Engineer: The surface this nanobody covers is a patch of loops, strands and helices on an RNA methyltransferase from the Parcubacteria group.

The target: MAQRQVAVVLPSIRSAHNTGSFFRTADAAGVSKIYLAGYTAPPPHPHVLKVSLGAEESVPWEYCADPIDLATKLCDEGYQSVGVELTDYSVDFRKANYSDKVALWFGNEIHGLSPELQQLMDMMVKIPMHGLKESLNVSVAGGVMIYHVTHY

The starting binder: QVQLVESGGGLVQAGGSLRLSCAASGRTLSIGAMGWFRQAQGKEREFVATIDLYISELYYTNSVKGRFTISRDDATNTVYLQMNSLKPEDTAIYYCAAIRRNLGLDLRTAANYNYWGQGTQVTVSS

Predicted complex (target, then binder):
């Protein structure tokens, strides 16, 4: 079972704590690269570093100010862009067909992925919710999605 | 930015078989469904069969179930329609079609398809 090449994209994460958590998960799962965009605070922001605990040194990352430009760049590099969002038209993440080279996009904690970004995704997936809560914290959703797509 | 190229149409006797092919090129990662529609002389274009490429589910119109099989070759981005037990009523232009990014759209509805091939004639003689 070949491991997929997975990149993580954080176009508008408001919480530096959540951004730091993505670095730790990415290091653990063997994510190839993290892309930060828009409002997402990159290292060496102190609140990112407090949570990432050095993972920002082992996981390659870069900042791109415009997430629309970033989506185009990743498309040109052959990534399948997969938006993680609980929408009526998102497919169950466990049933979806992923390519060998995937960019996972996680949206703003409050607003999710902008409509413009959703139009640029090759596929939208969701983590189905079976309890009373309507959604997961974005870094928790990150943990579920990153491990699933990278290793399963 | 997706191009669809059809092949395999022709003339065949009733009861015979024909296999249509549709190759997709360009930005194929964004294709959410691929399938076939047909249009007989004087009739509206009708749904035949499609594959939901996100989850690998197959759909057929009732009149072709058991006779037609849609399949895909992941390596070549090619979709096939194997047509067995052909009837004169199957005579039509067959069009390959694809949906860029399947947003929960009805896969049986032609208006939801973004890309179309030029069509290939299938004629079933009695």
């Amino acid at each position: 079972m070949a491991q997929r090449q997975v990149a993580v994209v954080l176009p508008s994460i408001r919480s530096a704590h959540n951004t730091g958590s993505f670095f730790r998960t990415a290091d653990a799962a063997g994510v190839s690269k993290i892309y930060l965009a828009g409002y997402t605070a990159p290292p060496p922001h102190p609140h990112v570093l407090k949570v990432s605990l050095g993972a920002e040194e082992s996981v390659p990352w870069e900042y791109c100010a415009d997430p629309i430009d970033l989506a185009t760049k990743l498309c040109d590099e052959g990534y399948q862009s997969v938006g993680v969002e609980l929408t009526d038209y998102s497919v169950d993440f466990r049933k979806a067909n992923y390519s060998d080279k995937v960019a996972l996009w996680f949206g703003n904690e409050i607003h999710g992925l902008s409509p413009e970004l959703q139009q640029l995704m090759d596929m939208m997936v969701k983590i189905p919710m079976h309890g009373l809560k309507e959604s997961l914290n974005v870094s928790v959703a990150g943990g579920v999605m990153i491990y699933h797509v990278t290793h399963y | 930015q997706v191009q669809l190229v059809e092949s395999g149409g022709g003339l065949v006797q009733a009861g015979g078989s024909l296999r249509l092919s549709c190759a997709a090129s360009g930005r194929t990662l964004s294709i959410g469904a691929m399938g076939w529609f047909r249009q007989a002389q004087g009739k509206e274009r009708e749904f035949v069969a499609t594959i939901d490429l996100y989850i690998s589910e197959l759909y057929y119109t009732n009149s072709v179930k058991g006779r037609f099989t849609i399949s895909r070759d992941d390596a070549t981005n090619t979709v096939y329609l194997q047509m067995n037990s052909l009837k004169p009523e199957d005579t039509a232009i067959y069009y390959c079609a694809a949906i860029r990014r399947n947003l929960g759209l009805d896969l049986r509805t032609a208006a939801n398809y973004n890309y179309w091939g030029q069509g290939t004639q299938v004629t079933v003689s009695s």

How do they meet?

Analyst: All structures and binding effects here are computed, not measured. Numbering runs sequentially along each chain. The binder's CDR1 loop meets target Cys75, Gln80 and Asp122, CDR2 hydrogen-bonds to target Asn97, and CDR3 reaches target Tyr89 and the stretch around Gln119.

Engineer: What comes of Ser56Tyr in CDR2 with Arg101Thr in CDR3?

Analyst: Predicted affinity decreases sharply. Ser56 originally hydrogen-bonds to target Asn97, and Arg101 to the backbone of target Gln118 and Met121. Tyrosine may be too bulky or threonine too short, but the candidate cannot be placed reliably.

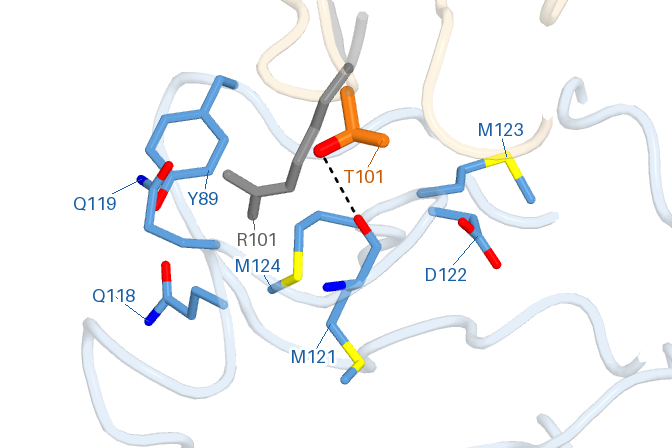
Arg101Thr is shown with the old side chain gray, the new one orange, and target residues including Gln118 and Met121 blue. Only one of the repeated predictions is pictured each time, with dashes for its possible hydrogen bonds; a bond that most other predictions lack is treated as absent in the text.

Engineer: And Asn102Leu with Asn114Asp, both in CDR3?

Analyst: Predicted affinity is higher, making this the best design so far. Position 102 only grazes target Tyr89 either way, and 114 has no lasting contact. Arg101 gains a hydrogen bond to target Gln119 while Ser30 eases off target Asp122, but neither substitution's own contacts explain the gain.

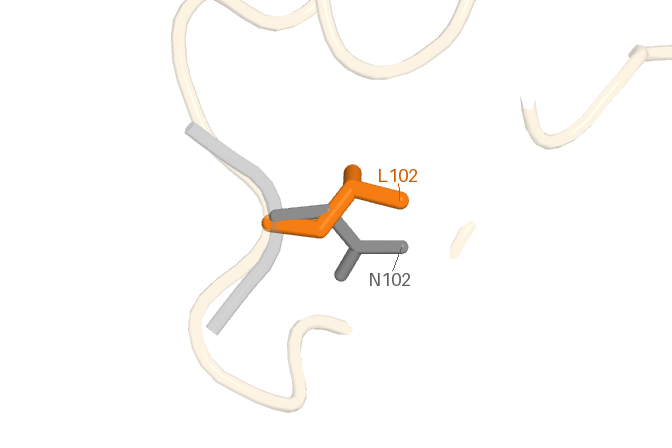
Asn102Leu appears with no target residue near enough to draw.

Engineer: What about Ile31Val in CDR1?

Analyst: It is inferior by the score. Neither side chain keeps in touch with the target, so the contacts offer no explanation.

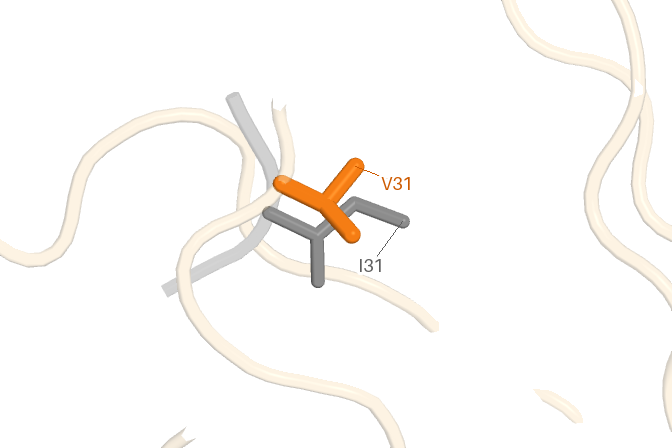
Ile31Val is shown without target residues, none being close enough.

Engineer: Suppose we pair Arg27Phe in CDR1 with Ile55His in CDR2.

Analyst: That is predicted to weaken binding greatly, leaving no trustworthy pose. Phenylalanine cannot reproduce Arg27's salt bridge to target Asp122, and polar histidine may fit poorly where Ile55 rests against target Val91 and Lys95. Either could be responsible.

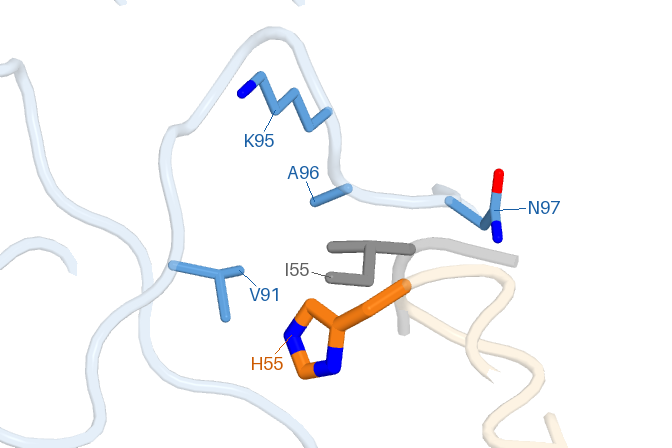
Ile55His is drawn with target Val91, Lys95 and Asn97.

Engineer: How does Leu53Lys in CDR2 fare with Arg101Pro?

Analyst: Predicted affinity is far lower, and the binder's placement is uncertain. Leu53 bonds to target Asn97 through its backbone, which lysine could also do. Proline lacks the donors Arg101 offers target Gln118, Gln119 and Met121, making it the likelier cause, though neither substitution is isolated.

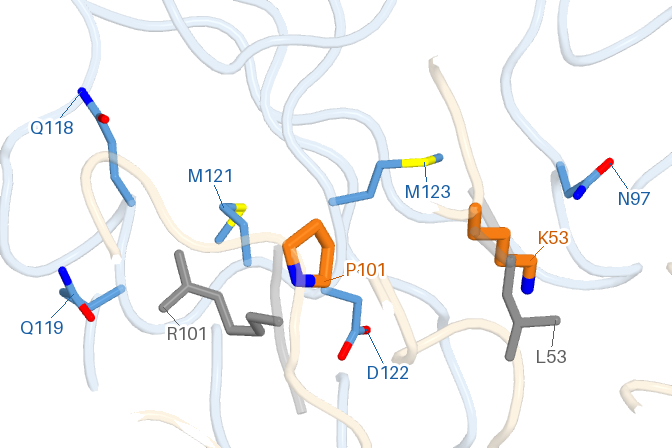
Arg101Pro and Leu53Lys appear with target Asn97, Gln118, Gln119 and Met121.

Engineer: What does Ser30Ile with Ile31Val do in CDR1?

Analyst: Predicted affinity increases, and both are kept. Ser30 merely brushes target Asp122, whereas Ile30 nestles against target Tyr79 and Gln80. The binder shifts: Thr28 meets target Gly78 and Arg100 bonds to target Tyr79's backbone, while Arg27 leaves target Cys75 and Tyr54 leaves target Val91. Since Ile31Val alone is unfavorable, isoleucine's added nonpolar surface probably drives the gain.

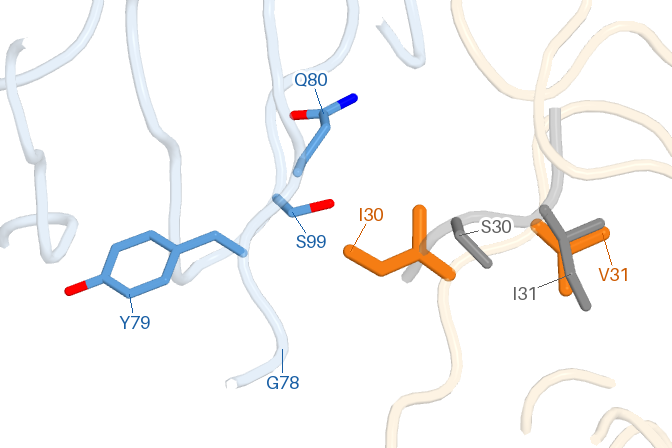
Ser30Ile and Ile31Val are shown with target Gly78, Tyr79 and Gln80, the old binder overlaid on the new pose.

Engineer: And Ile30Tyr together with Tyr54Thr in CDR2?

Analyst: This candidate is inferior by the score. Tyr30 lies against target Gln80 and Asp122 and no longer Tyr79. Thr54 retains the backbone pairing with target Asn97 and contact with Met123, but gives up Asp122. Thr28 and Arg100 also lose contacts, so the cause is unclear.

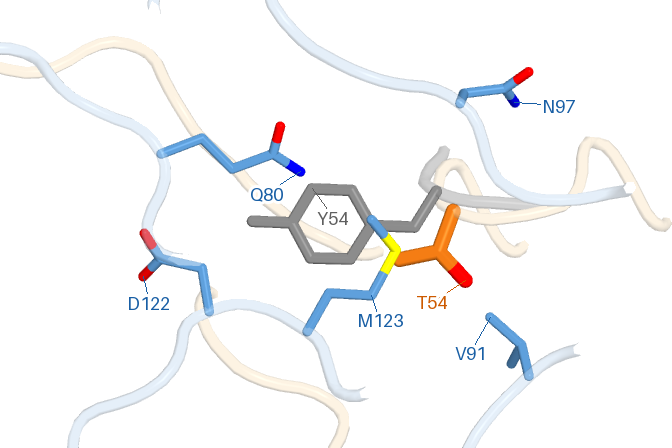
Tyr54Thr is drawn with target Asn97, Asp122 and Met123.

Engineer: What of Ile30Asn with Leu103Thr in CDR3?

Analyst: Predicted affinity decreases steeply. Asn30 adds hydrogen bonds to target Ser99 and the backbone of Gly78 and Tyr79. However, Thr103 keeps target Tyr89 without leucine's contact to Gln119, and Arg101 loses a salt bridge to target Asp122. The new bonds may not repay those losses, since polar groups must shed water to form them.

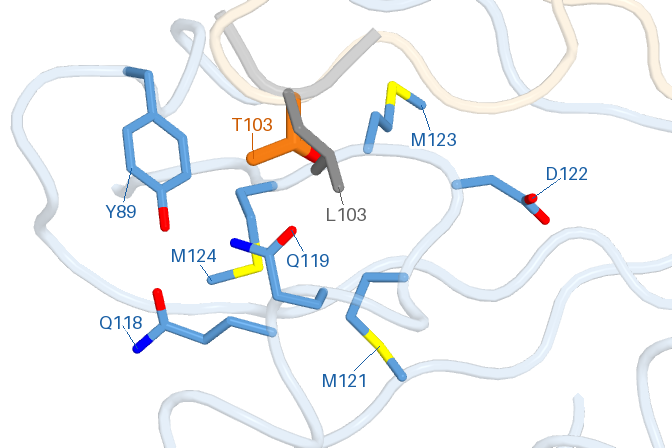
Leu103Thr appears with target Tyr89, Gln119 and Met123.

Engineer: How about Leu53Asp with Arg100Ser in CDR3?

Analyst: The pair is predicted to weaken binding severely, and no dependable pose emerges. Arg100 bonds to target Tyr79's backbone and forms a salt bridge with target Asp122. Removing a positive charge and adding a negative one may both be costly against a surface bearing that acid.

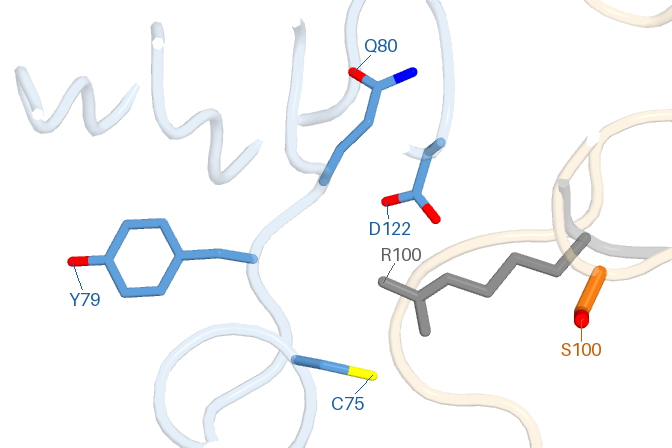
Arg100Ser is shown with target Tyr79 and Asp122, the variant overlaid on the earlier design's pose.

Engineer: What happens with Gly104His in CDR3?

Analyst: Predicted affinity is lower. Histidine leans on target Tyr89, which glycine hardly reaches, but Arg101 stops resting against target Met121. The loop may need glycine's flexibility.

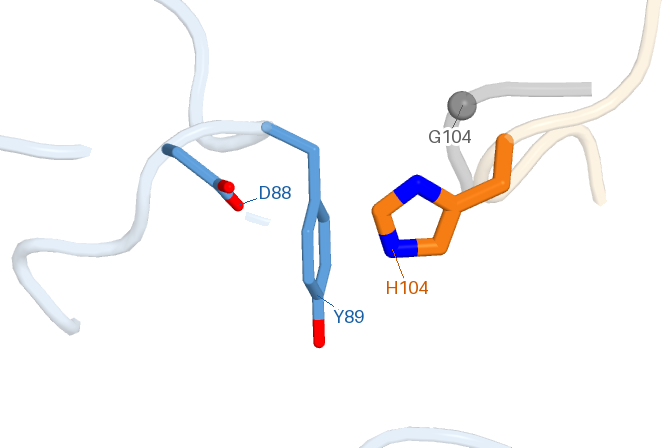
Gly104His is drawn with target Asp88 and Tyr89.

Engineer: And Tyr54Lys alone?

Analyst: It is far inferior by the score, with no reliable placement. Tyr54 pairs its backbone with target Asn97 and lies against target Asp122 and Met123. A long, charged side chain may be hard to bury there, despite the nearby acid.

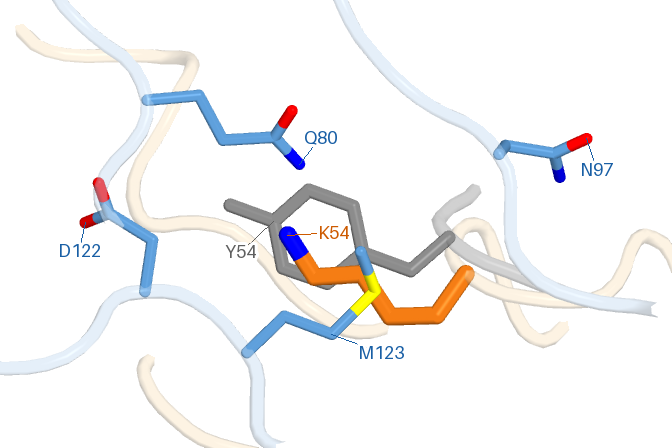
Tyr54Lys appears with target Gln80, Asn97, Asp122 and Met123.

Engineer: What about Tyr54Asn?

Analyst: It is predicted to strengthen binding and becomes the best design so far. Asn54 preserves the backbone pairing with target Asn97 and contact with Met123, while Ile30 takes up packing against target Asp122. The ring appears dispensable. Thr28 and Arg100 lose the same contacts as in the Ile30Tyr and Tyr54Thr candidate, so those losses alone probably don't decide the outcome.

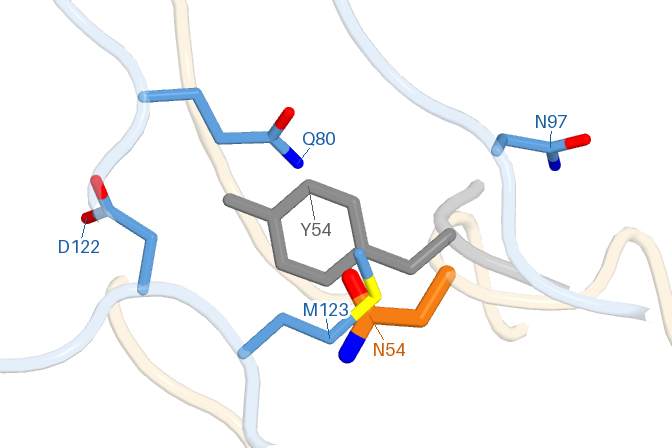
Tyr54Asn is shown with target Gln80, Asn97, Asp122 and Met123.

Engineer: How does Ser56Thr compare?

Analyst: Predicted affinity is essentially unchanged, so serine stays. Both residues hydrogen-bond to target Asn97, and the extra methyl seems to add nothing.

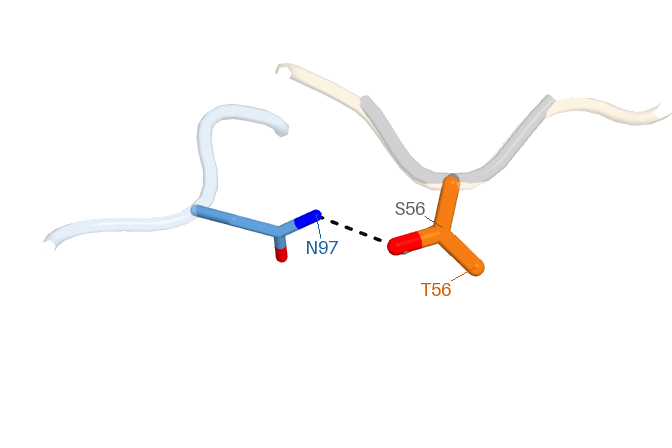
Ser56Thr is drawn beside target Asn97.

Engineer: And Ile30Gln with Ile55Leu?

Analyst: Predicted affinity decreases. Gln30 keeps isoleucine's contacts with target Gln80 and Asp122 and adds a hydrogen bond to target Ser99, while Leu55 still covers target Val91 and Lys95. The contacts don't explain the drop, though burying an amide or changing the branching could carry a cost.

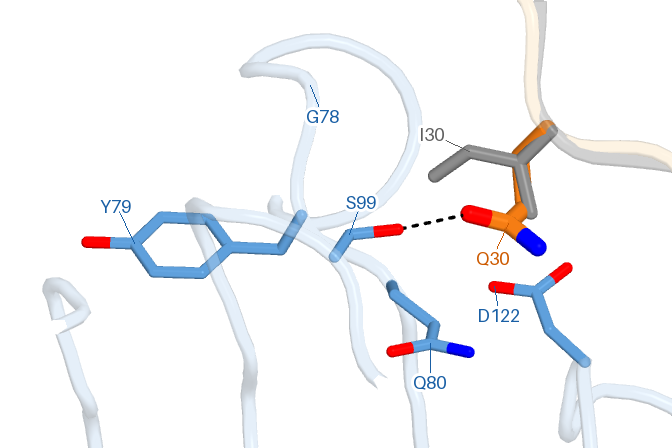
Ile30Gln appears with target Gln80, Ser99 and Asp122.

Engineer: What does Arg100Phe do?

Analyst: It is predicted to weaken binding. Arg100 now only skims target Cys75 and Asp122, and phenylalanine makes no persistent contact. Arginine's charge may attract that aspartate even without a salt bridge.

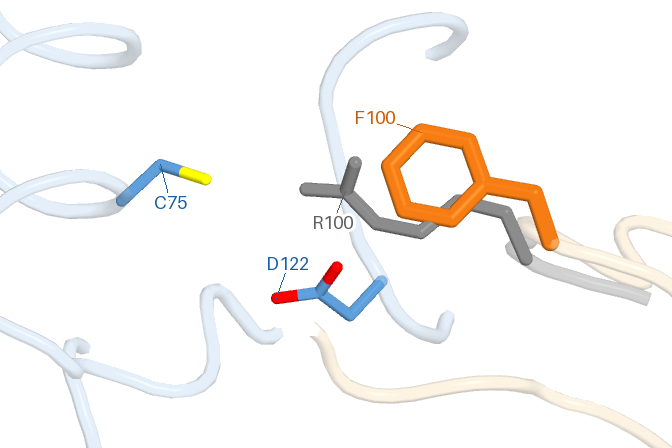
Arg100Phe is shown with target Cys75 and Asp122.

Engineer: And Arg100Val with Leu103Phe?

Analyst: Predicted affinity is much lower. Val100 loses arginine's light contacts, and Phe103 keeps target Tyr89 and Met123 but trades Gln119 for Met124. Ile30 lifts off target Gln80 and Asp122, and Arg101 loses its bond to target Leu120's backbone. Lost charge, added bulk or both may unsettle the interface.

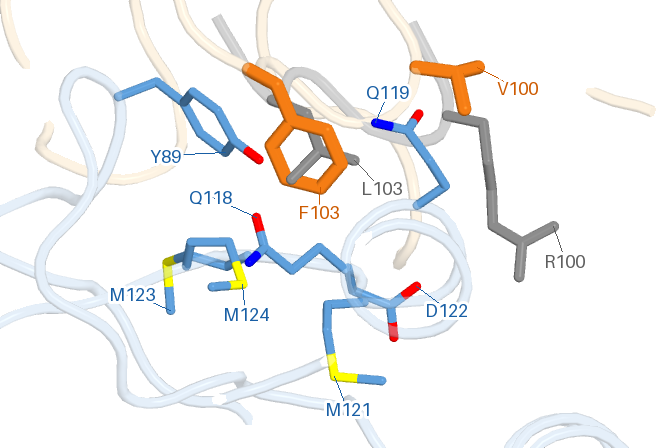
Leu103Phe and Arg100Val are drawn with target Tyr89, Gln119, Met123 and Met124.

Engineer: Which design comes out best overall?

Analyst: The one carrying Ser30Ile, Ile31Val, Tyr54Asn, Asn102Leu and Asn114Asp. Its predicted affinity is far higher than the starting binder's, and its interface is modelled with confidence.

Its sequence: QVQLVESGGGLVQAGGSLRLSCAASGRTLIVGAMGWFRQAQGKEREFVATIDLNISELYYTNSVKGRFTISRDDATNTVYLQMNSLKPEDTAIYYCAAIRRLLGLDLRTAANYDYWGQGTQVTVSS

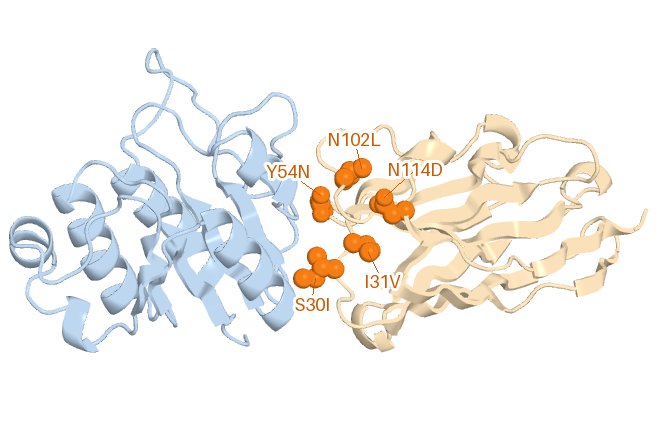
The whole final complex shows the target in pale blue and the binder in pale orange, with side chains that differ from the start as orange spheres.

Engineer: So what does this target want from a binder?

Analyst: The predictions favor a CDR2 that holds target Asn97 through the backbones of positions 53 and 54 and a small hydroxyl side chain at 56. Compact asparagine suits 54, beside target Met123, and isoleucine suits 55, against target Val91 and Lys95. They also favor branched nonpolar side chains at 30, against target Gln80 and Asp122, and at 103, against target Tyr89, Gln119 and Met123. Arginine is preferred at 101, engaging target Asp122 and Leu120's backbone, and at 100 nearby.

They disfavor lysine at 54, phenylalanine at 100 and histidine at 104. Replacing Arg101 or Leu103, charging position 53 or putting an amide at 30 also looks unfavorable, although that evidence comes only from paired substitutions. Extra hydrogen bonds do not by themselves ensure higher predicted affinity.